The binder covered a patch of loops and short helical stretches on a bacterial TlpA family protein disulfide reductase. The starting design was a 63-residue minibinder.

Target sequence: MSIPKQTSKRRSTTWSVSLVAVALAAAACRPAPTSGARQPAPDFALQTPAGKTLKLADLRGKVVLIDFWATYCGPCKDSVPELERLYRDKKAEGFEVLGISEDSFVDAVPPFLAEHKMTYTVLLDLEQAAGEAYALRGLPQAFLLDREGRILDRWFGWEPGNAAAMRAAVERALKAP

Starting binder: MTTKEEDAKKLFKKLLKKLPEKGIPKEKLTSKEFKKLFPRGFKEFRFLGFTPEEIEELFEKLR

Structure prediction before any mutation:
């Protein structure tokens, strides 16, 4: 009772039919190594409180810090003055700050902006699509983008030392081509 | 109470102030009805870092 040698012949026949699919699928579907590659930031088009639309893609060529916040976020009150200072210090060098509010009720936002003297661009994520795309799991949450819109750094929450760390990262990003 | 629980309390109070416009008394509000009335508000809790189970616990604690 010998088991047929069909396995080797079936491999040959099957390989010839699927050979190109398996080998080429592996080669054609082979993911490029992404070690060290920066990921593009999720895109968005959001409105300011005044109704002006800003597209993230329109900021290519600038270093962009995106800060997700909300009016009910206590730690956000601590981060805003530091982001405002950084923006004022670096904006002439091609640095932009986008403060994205996650508030579902827009009426809360303008009083907050006035009280905290925010001068950088504020955007309203009323449909919450940007918050979903950036996978927010806490506020504040910030993302530093290079001039090509790729994520360089990110911060979760607000801790002592975040302002200095952000400034150093922004300065490095501004020096890169 | 943690910082994110304090933020969640502020958010919850803001959403509840809108409840009379929805026509449901606070005493009869269920978590499922709250999610239906405030679907974007419910997602704001997730953006604060709460799981669905933690939101349920928070709702029962704060209502």
């Amino acid at each position: 009772m010998s088991i047929p040698k069909q396995t080797s012949k079936r491999r040959s026949t099957t390989w010839s039919v699927s050979l190109v699919a398996v080998a080429l699928a592996a080669a054609a579907c082979r993911p490029a190594p992404t070690s060290g590659a920066r990921q593009p930031a999720p895109d968005f088009a959001l409105q300011t409180p005044a109704g002006k639309t800003l597209k993230l893609a329109d900021l290519r060529g600038k270093v962009v810090l995106i800060d997700f916040w909300a009016t009910y976020c206590g730690p956000c009150k601590d981060s805003v003055p530091e982001l405002e200072r950084l923006y004022r210090d670096k904006k002439a060098e091609g640095f932009e700050v986008l403060g994205i509010s996650e508030d579902s009720f827009v009426d809360a936002v303008p009083p907050f902006l006035a009280e905290h003297k925010m001068t950088y661009t504020v955007l309203l994520d009323l449909e919450q699509a940007a918050g979903e795309a950036y996978a927010l799991r806490g506020l504040p949450q910030a993302f530093l983008l290079d001039r090509e819109g790729r994520i360089l750094d990110r911060w979760f929450g607000w801790e002592p030392g975040n302002a200095a760390a952000m400034r150093a990262a922004v300065e490095r990003a501004l020096k890169a081509p | 109470m943690t910082t994110k629980e304090e933020d969640a309390k502020k958010l919850f109070k803001k959403l509840l102030k809108k409840l009379p416009e929805k026509g449901i008394p606070k005493e009869k509000l269920t978590s499922k009805e709250f999610k239906k009335l405030f679907p974007r508000g419910f997602k704001e809790f997730r953006f604060l870092g709460f799981t669905p189970e933690e939101i349920e616990e928070l709702f029962e604690k704060l209502r």

Binder helix 1 ran along target T71 to P75 and F105, while helix 3 faced target Y72, E102 to S104, Q128 to E132 and L136 to L139. All structures and binding outcomes were computed, and none was measured. Substitutions always refer to the binder, and the parent sequence is the best design up to that point.

## Candidate 1

K43->N + E44->D + F47->L altered helix 3. K43 had formed a salt bridge with target E132, E44 had hydrogen-bonded to Y72 and S104, and F47 had rested against E102, Q128, G131, E132 and L136. With these substitutions, the binder was predicted to fall far behind the parent sequence. D44 kept hydrogen bonds to Y72 and S104, but N43 lost the salt bridge and L47 no longer reached Q128, G131 or E132. The shorter side chains probably covered this surface less well.

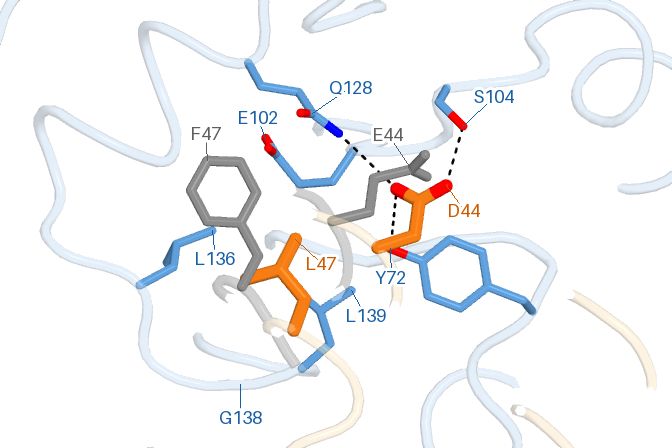
F47->L and E44->D near target Y72, E102, S104 and Q128, with old side chains gray, new ones orange and target residues blue. In every panel, a dashed line is a polar contact in that particular model; the discussion ignores those that don't recur across predictions.

## Candidate 2

L15->V changed a helix 1 residue that lay against target F105. The expectation was weaker binding. V15 only grazed the ring, probably because valine is too short.

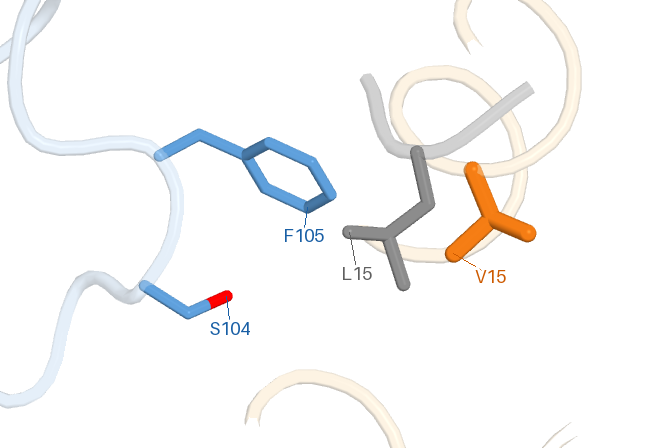
L15->V beside target S104 and F105.

## Candidate 3

R40->E reversed the charge of a loop residue that touched target Q128 and hydrogen-bonded to it through its backbone. In predicted binding, the advantage went to the parent sequence. E40 lost that bond and lay against Q128 and E127, where like charges may have repelled.

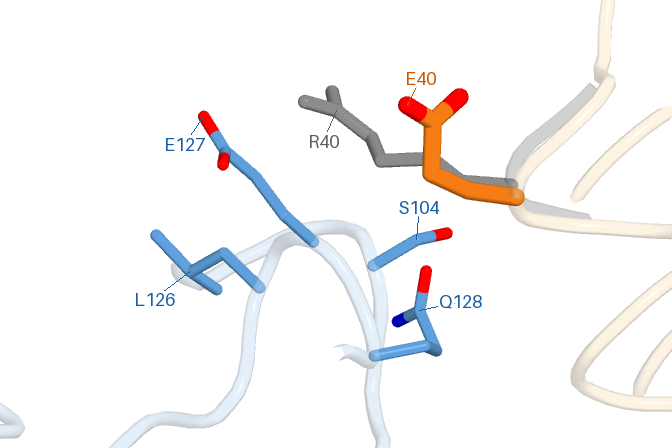
R40->E near target L126, E127 and Q128.

## Candidate 4

In T3->W + K43->L + F47->Y, T3 had touched target P75, K43 had paired with E132, and F47 had sat between E102 and L136. The computed verdict was a large loss. No reliable binding arrangement emerged, leaving the cause open, although leucine could not have kept the salt bridge.

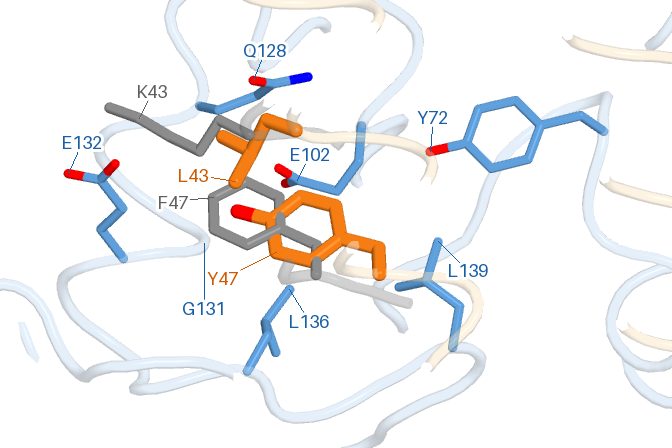
F47->Y and K43->L near target E102, Q128, E132 and L136.

## Candidate 5

G49->N added a side chain just after helix 3, where glycine had skimmed target R137 and G138. Its modelled binding was judged much worse. N49 now lay against R137, which did not explain the drop. This loop may need glycine's small size or backbone freedom.

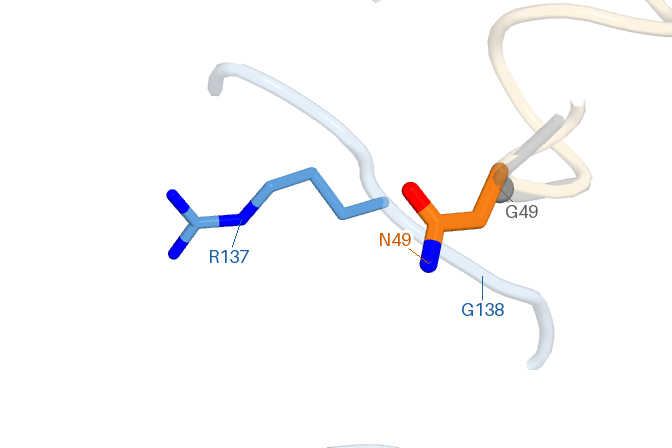
G49->N beside target R137 and G138.

## Candidate 6

F47->R replaced the ring that contacted target E102, Q128, G131, E132 and L136, at a position also bonded backbone to backbone with G138. Predicted binding was sharply reduced, and the binder could not be placed with confidence. Despite the nearby glutamates, this site seemed to suit a flat hydrophobic group better than a flexible, charged one.

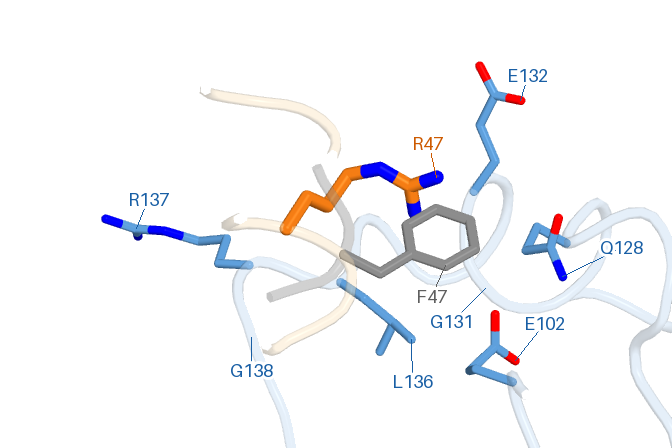
F47->R among target E102, Q128, G131, E132 and L136.

## Candidate 7

D7->S + R46->Y + F47->E involved both contacting helices. D7 had touched target C73 and hydrogen-bonded to the G74 backbone, R46 had brushed L136 and R137, and F47 had lain against E102 and E132. This combination was expected to bind far less well than the parent sequence. Its placement was uncertain. Putting an acid between two target acids was a plausible cause, though it was not isolated.

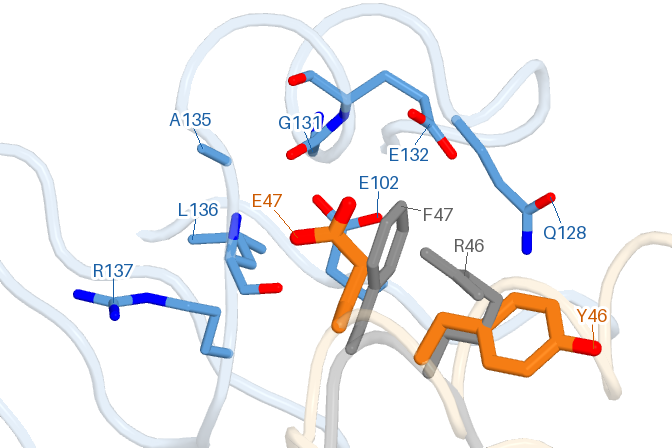
F47->E and R46->Y, laid onto the earlier design's pose, near target E102, E132, L136 and R137.

## Candidate 8

L15->F put an aromatic ring where leucine had met target F105. The prediction was stronger binding, and this became the parent sequence. F15 kept the contact with F105, and the gain came even though binder K43 lost its salt bridge to E132 in this model. The ranking of phenylalanine over leucine over valine suggested that F105 rewards a larger hydrophobic partner.

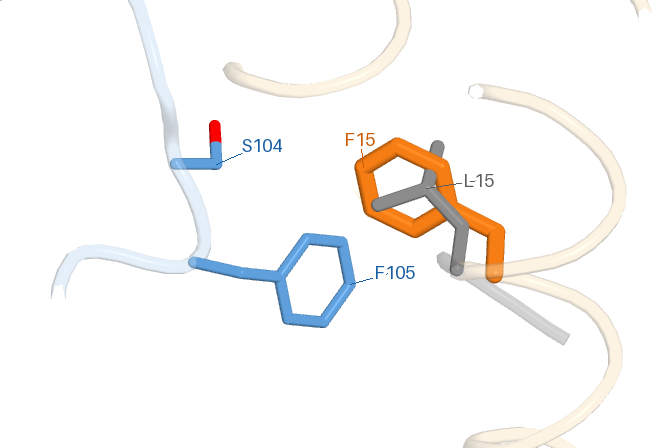
L15->F beside target S104 and F105.

## Candidate 9

K10->E + R40->N + E44->R changed three charges. K10 had touched target Y72, R40 had contacted L126 and Q128, and E44 had hydrogen-bonded to Y72 and S104. The modelled advantage went to the variant, which became the parent sequence.

E10 stayed on Y72, and N40 kept the backbone bond to Q128. R44 formed a salt bridge with E102 and hydrogen-bonded to S104 and the backbones of E102, D125 and L126. Elsewhere, binder K18 paired with target D107, and F15 reached S104. Arginine plausibly suited this acidic, carbonyl-lined site, but the gain belonged to the three substitutions together.

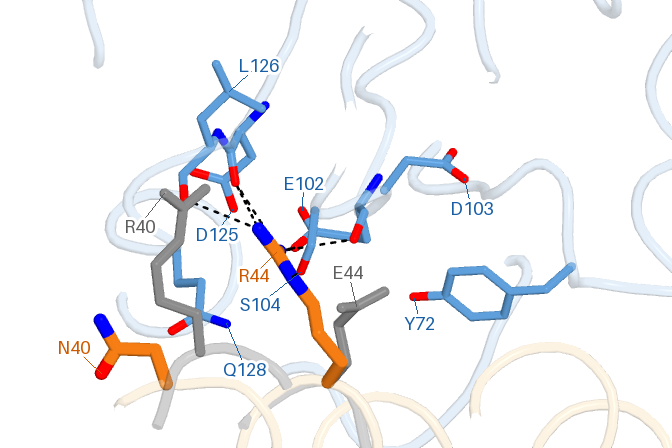
E44->R and R40->N near target E102, S104, D125, L126 and Q128.

## Candidate 10

E10->L + K43->R + R44->Y replaced the glutamate on target Y72, the lysine that was again paired with E132, and the arginine bonded to E102, S104, D125 and L126. The predicted result was a heavy loss, with no dependable model of the complex. Tyrosine could not have reproduced arginine's charge and hydrogen bonds, though the other substitutions may have contributed.

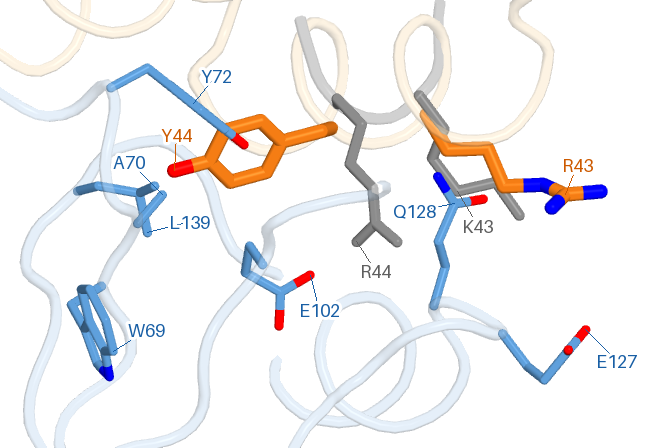
R44->Y and K43->R, laid onto the earlier design's pose, near target Y72, E102, E127 and Q128.

## Candidate 11

R44->K kept the positive charge at the position that bonded to target E102, S104, D125 and L126. Its computed binding was judged far worse. K44 retained the E102 salt bridge and the backbone bonds to E102 and D125, but lost the hydrogen bonds to L126 and S104. Charge alone was apparently insufficient: arginine's broad guanidinium group can reach more acceptors than lysine's single amine.

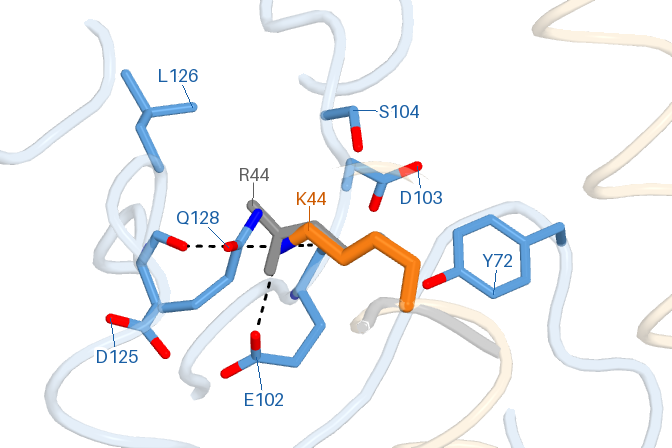
R44->K near target E102, S104, D125 and L126.

## Candidate 12

In K14->R + F15->L + K43->I, K14 had hydrogen-bonded to target T71 and touched Y72, F15 had covered S104 and F105, and K43 had paired with E132. Expected binding dropped steeply, and the new contacts could not be trusted. Reverting position 15 to leucine probably cost something, and isoleucine could form no salt bridge.

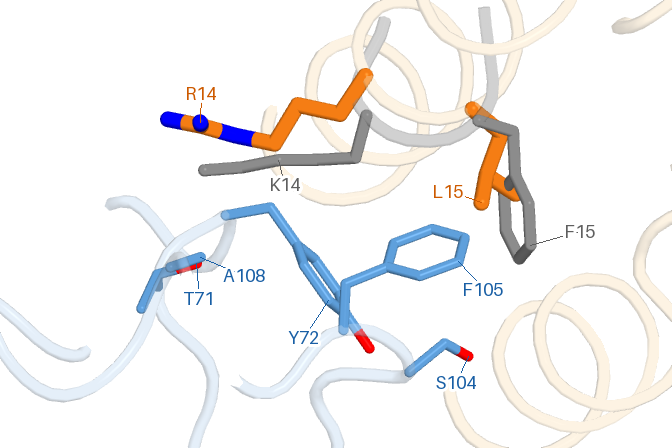
K14->R and F15->L, laid onto the earlier design's pose, near target T71, Y72, S104 and F105.

## Candidate 13

F15->M + R46->F + L48->V changed the ring on target F105, an arginine now paired with E132, and the leucine against Y72 and L139. The variant was predicted to trail the parent sequence badly. No convincing complex was found. Losing the ring, losing the charge or shortening the leucine could each have mattered.

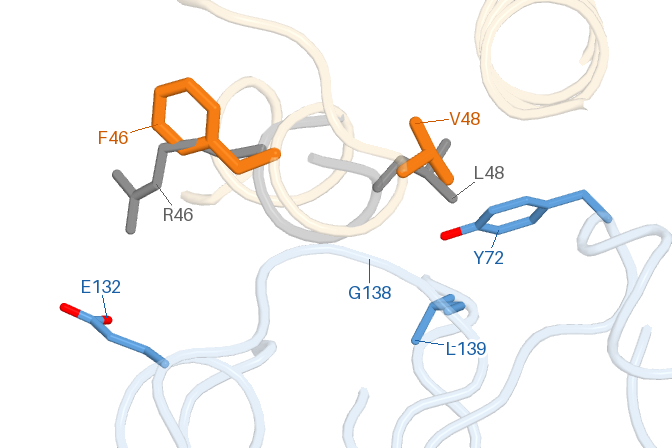
L48->V and R46->F near target Y72, E132, G138 and L139.

## Candidate 14

F38->Y + K43->R + F47->I altered a loop residue touching target F105, the lysine paired with E132, and the ring between E102 and L136. The forecast was much weaker binding. The binder's position was unresolved, so no cause could be singled out, but the result matched every other candidate that replaced F47.

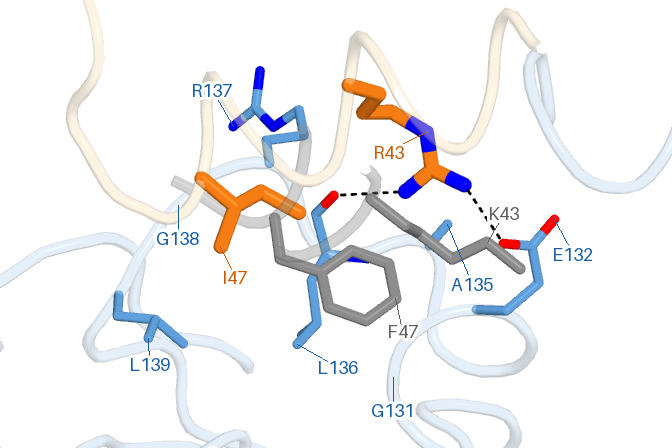
F47->I and K43->R near target G131, E132, L136 and L139.

## Candidate 15

L48->F enlarged the side chain lying against target Y72 and L139. Predicted binding favored the parent sequence by a wide margin. The variant gave no trustworthy arrangement, perhaps because the space that held leucine could not accommodate a rigid ring.

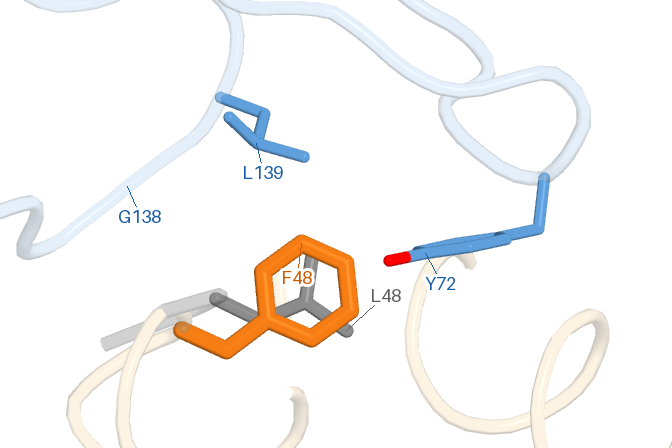
L48->F, laid onto the earlier design's pose, near target Y72, G138 and L139.

## Candidate 16

E10->Q removed the charge from a residue touching target Y72. The computed verdict was neutral, and the parent sequence was kept. Q10 made the same contact, suggesting that a negative charge was not needed here.

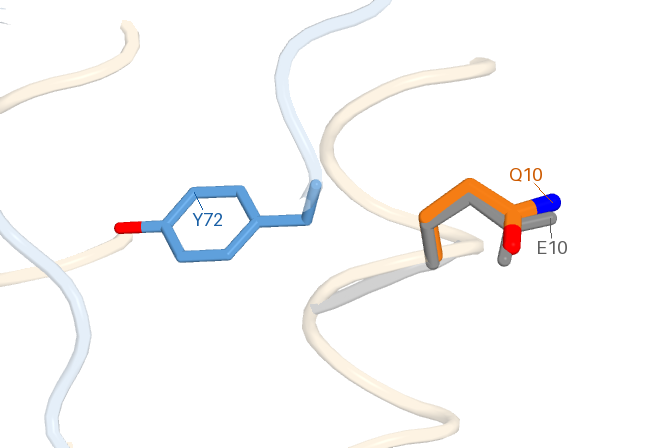
E10->Q beside target Y72.

## What the predictions favored

The best design was candidate 9, carrying K10->E + L15->F + R40->N + E44->R. Its interface was modelled with confidence, and it was predicted to bind better than the starting design.

Final binder: MTTKEEDAKELFKKFLKKLPEKGIPKEKLTSKEFKKLFPNGFKRFRFLGFTPEEIEELFEKLR

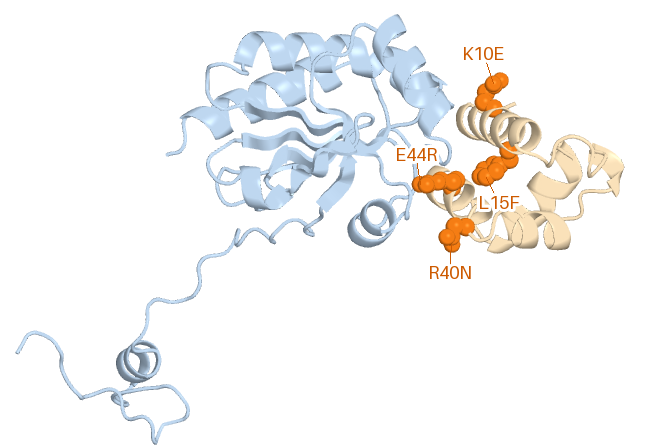
The final complex, with the target pale blue, the binder pale orange and side chains that differ from the start as orange spheres.

The predictions favored three hydrophobic anchors on the binder: phenylalanine at 15 against target F105, phenylalanine at 47 between E102 and L136, and leucine at 48 against Y72 and L139. Beside them, arginine at 44 suited target E102 and the surrounding backbone carbonyls. Position 10 accepted glutamate or glutamine, and asparagine at 40 preserved the backbone bond to Q128. Binder K43 and R46 paired with target E132, and K18 with D107, though none of these was tested alone.

Predicted binding argued against a small side chain at 15, glutamate at 40, lysine in place of R44, arginine at 47, an aromatic ring at 48 and asparagine in place of G49.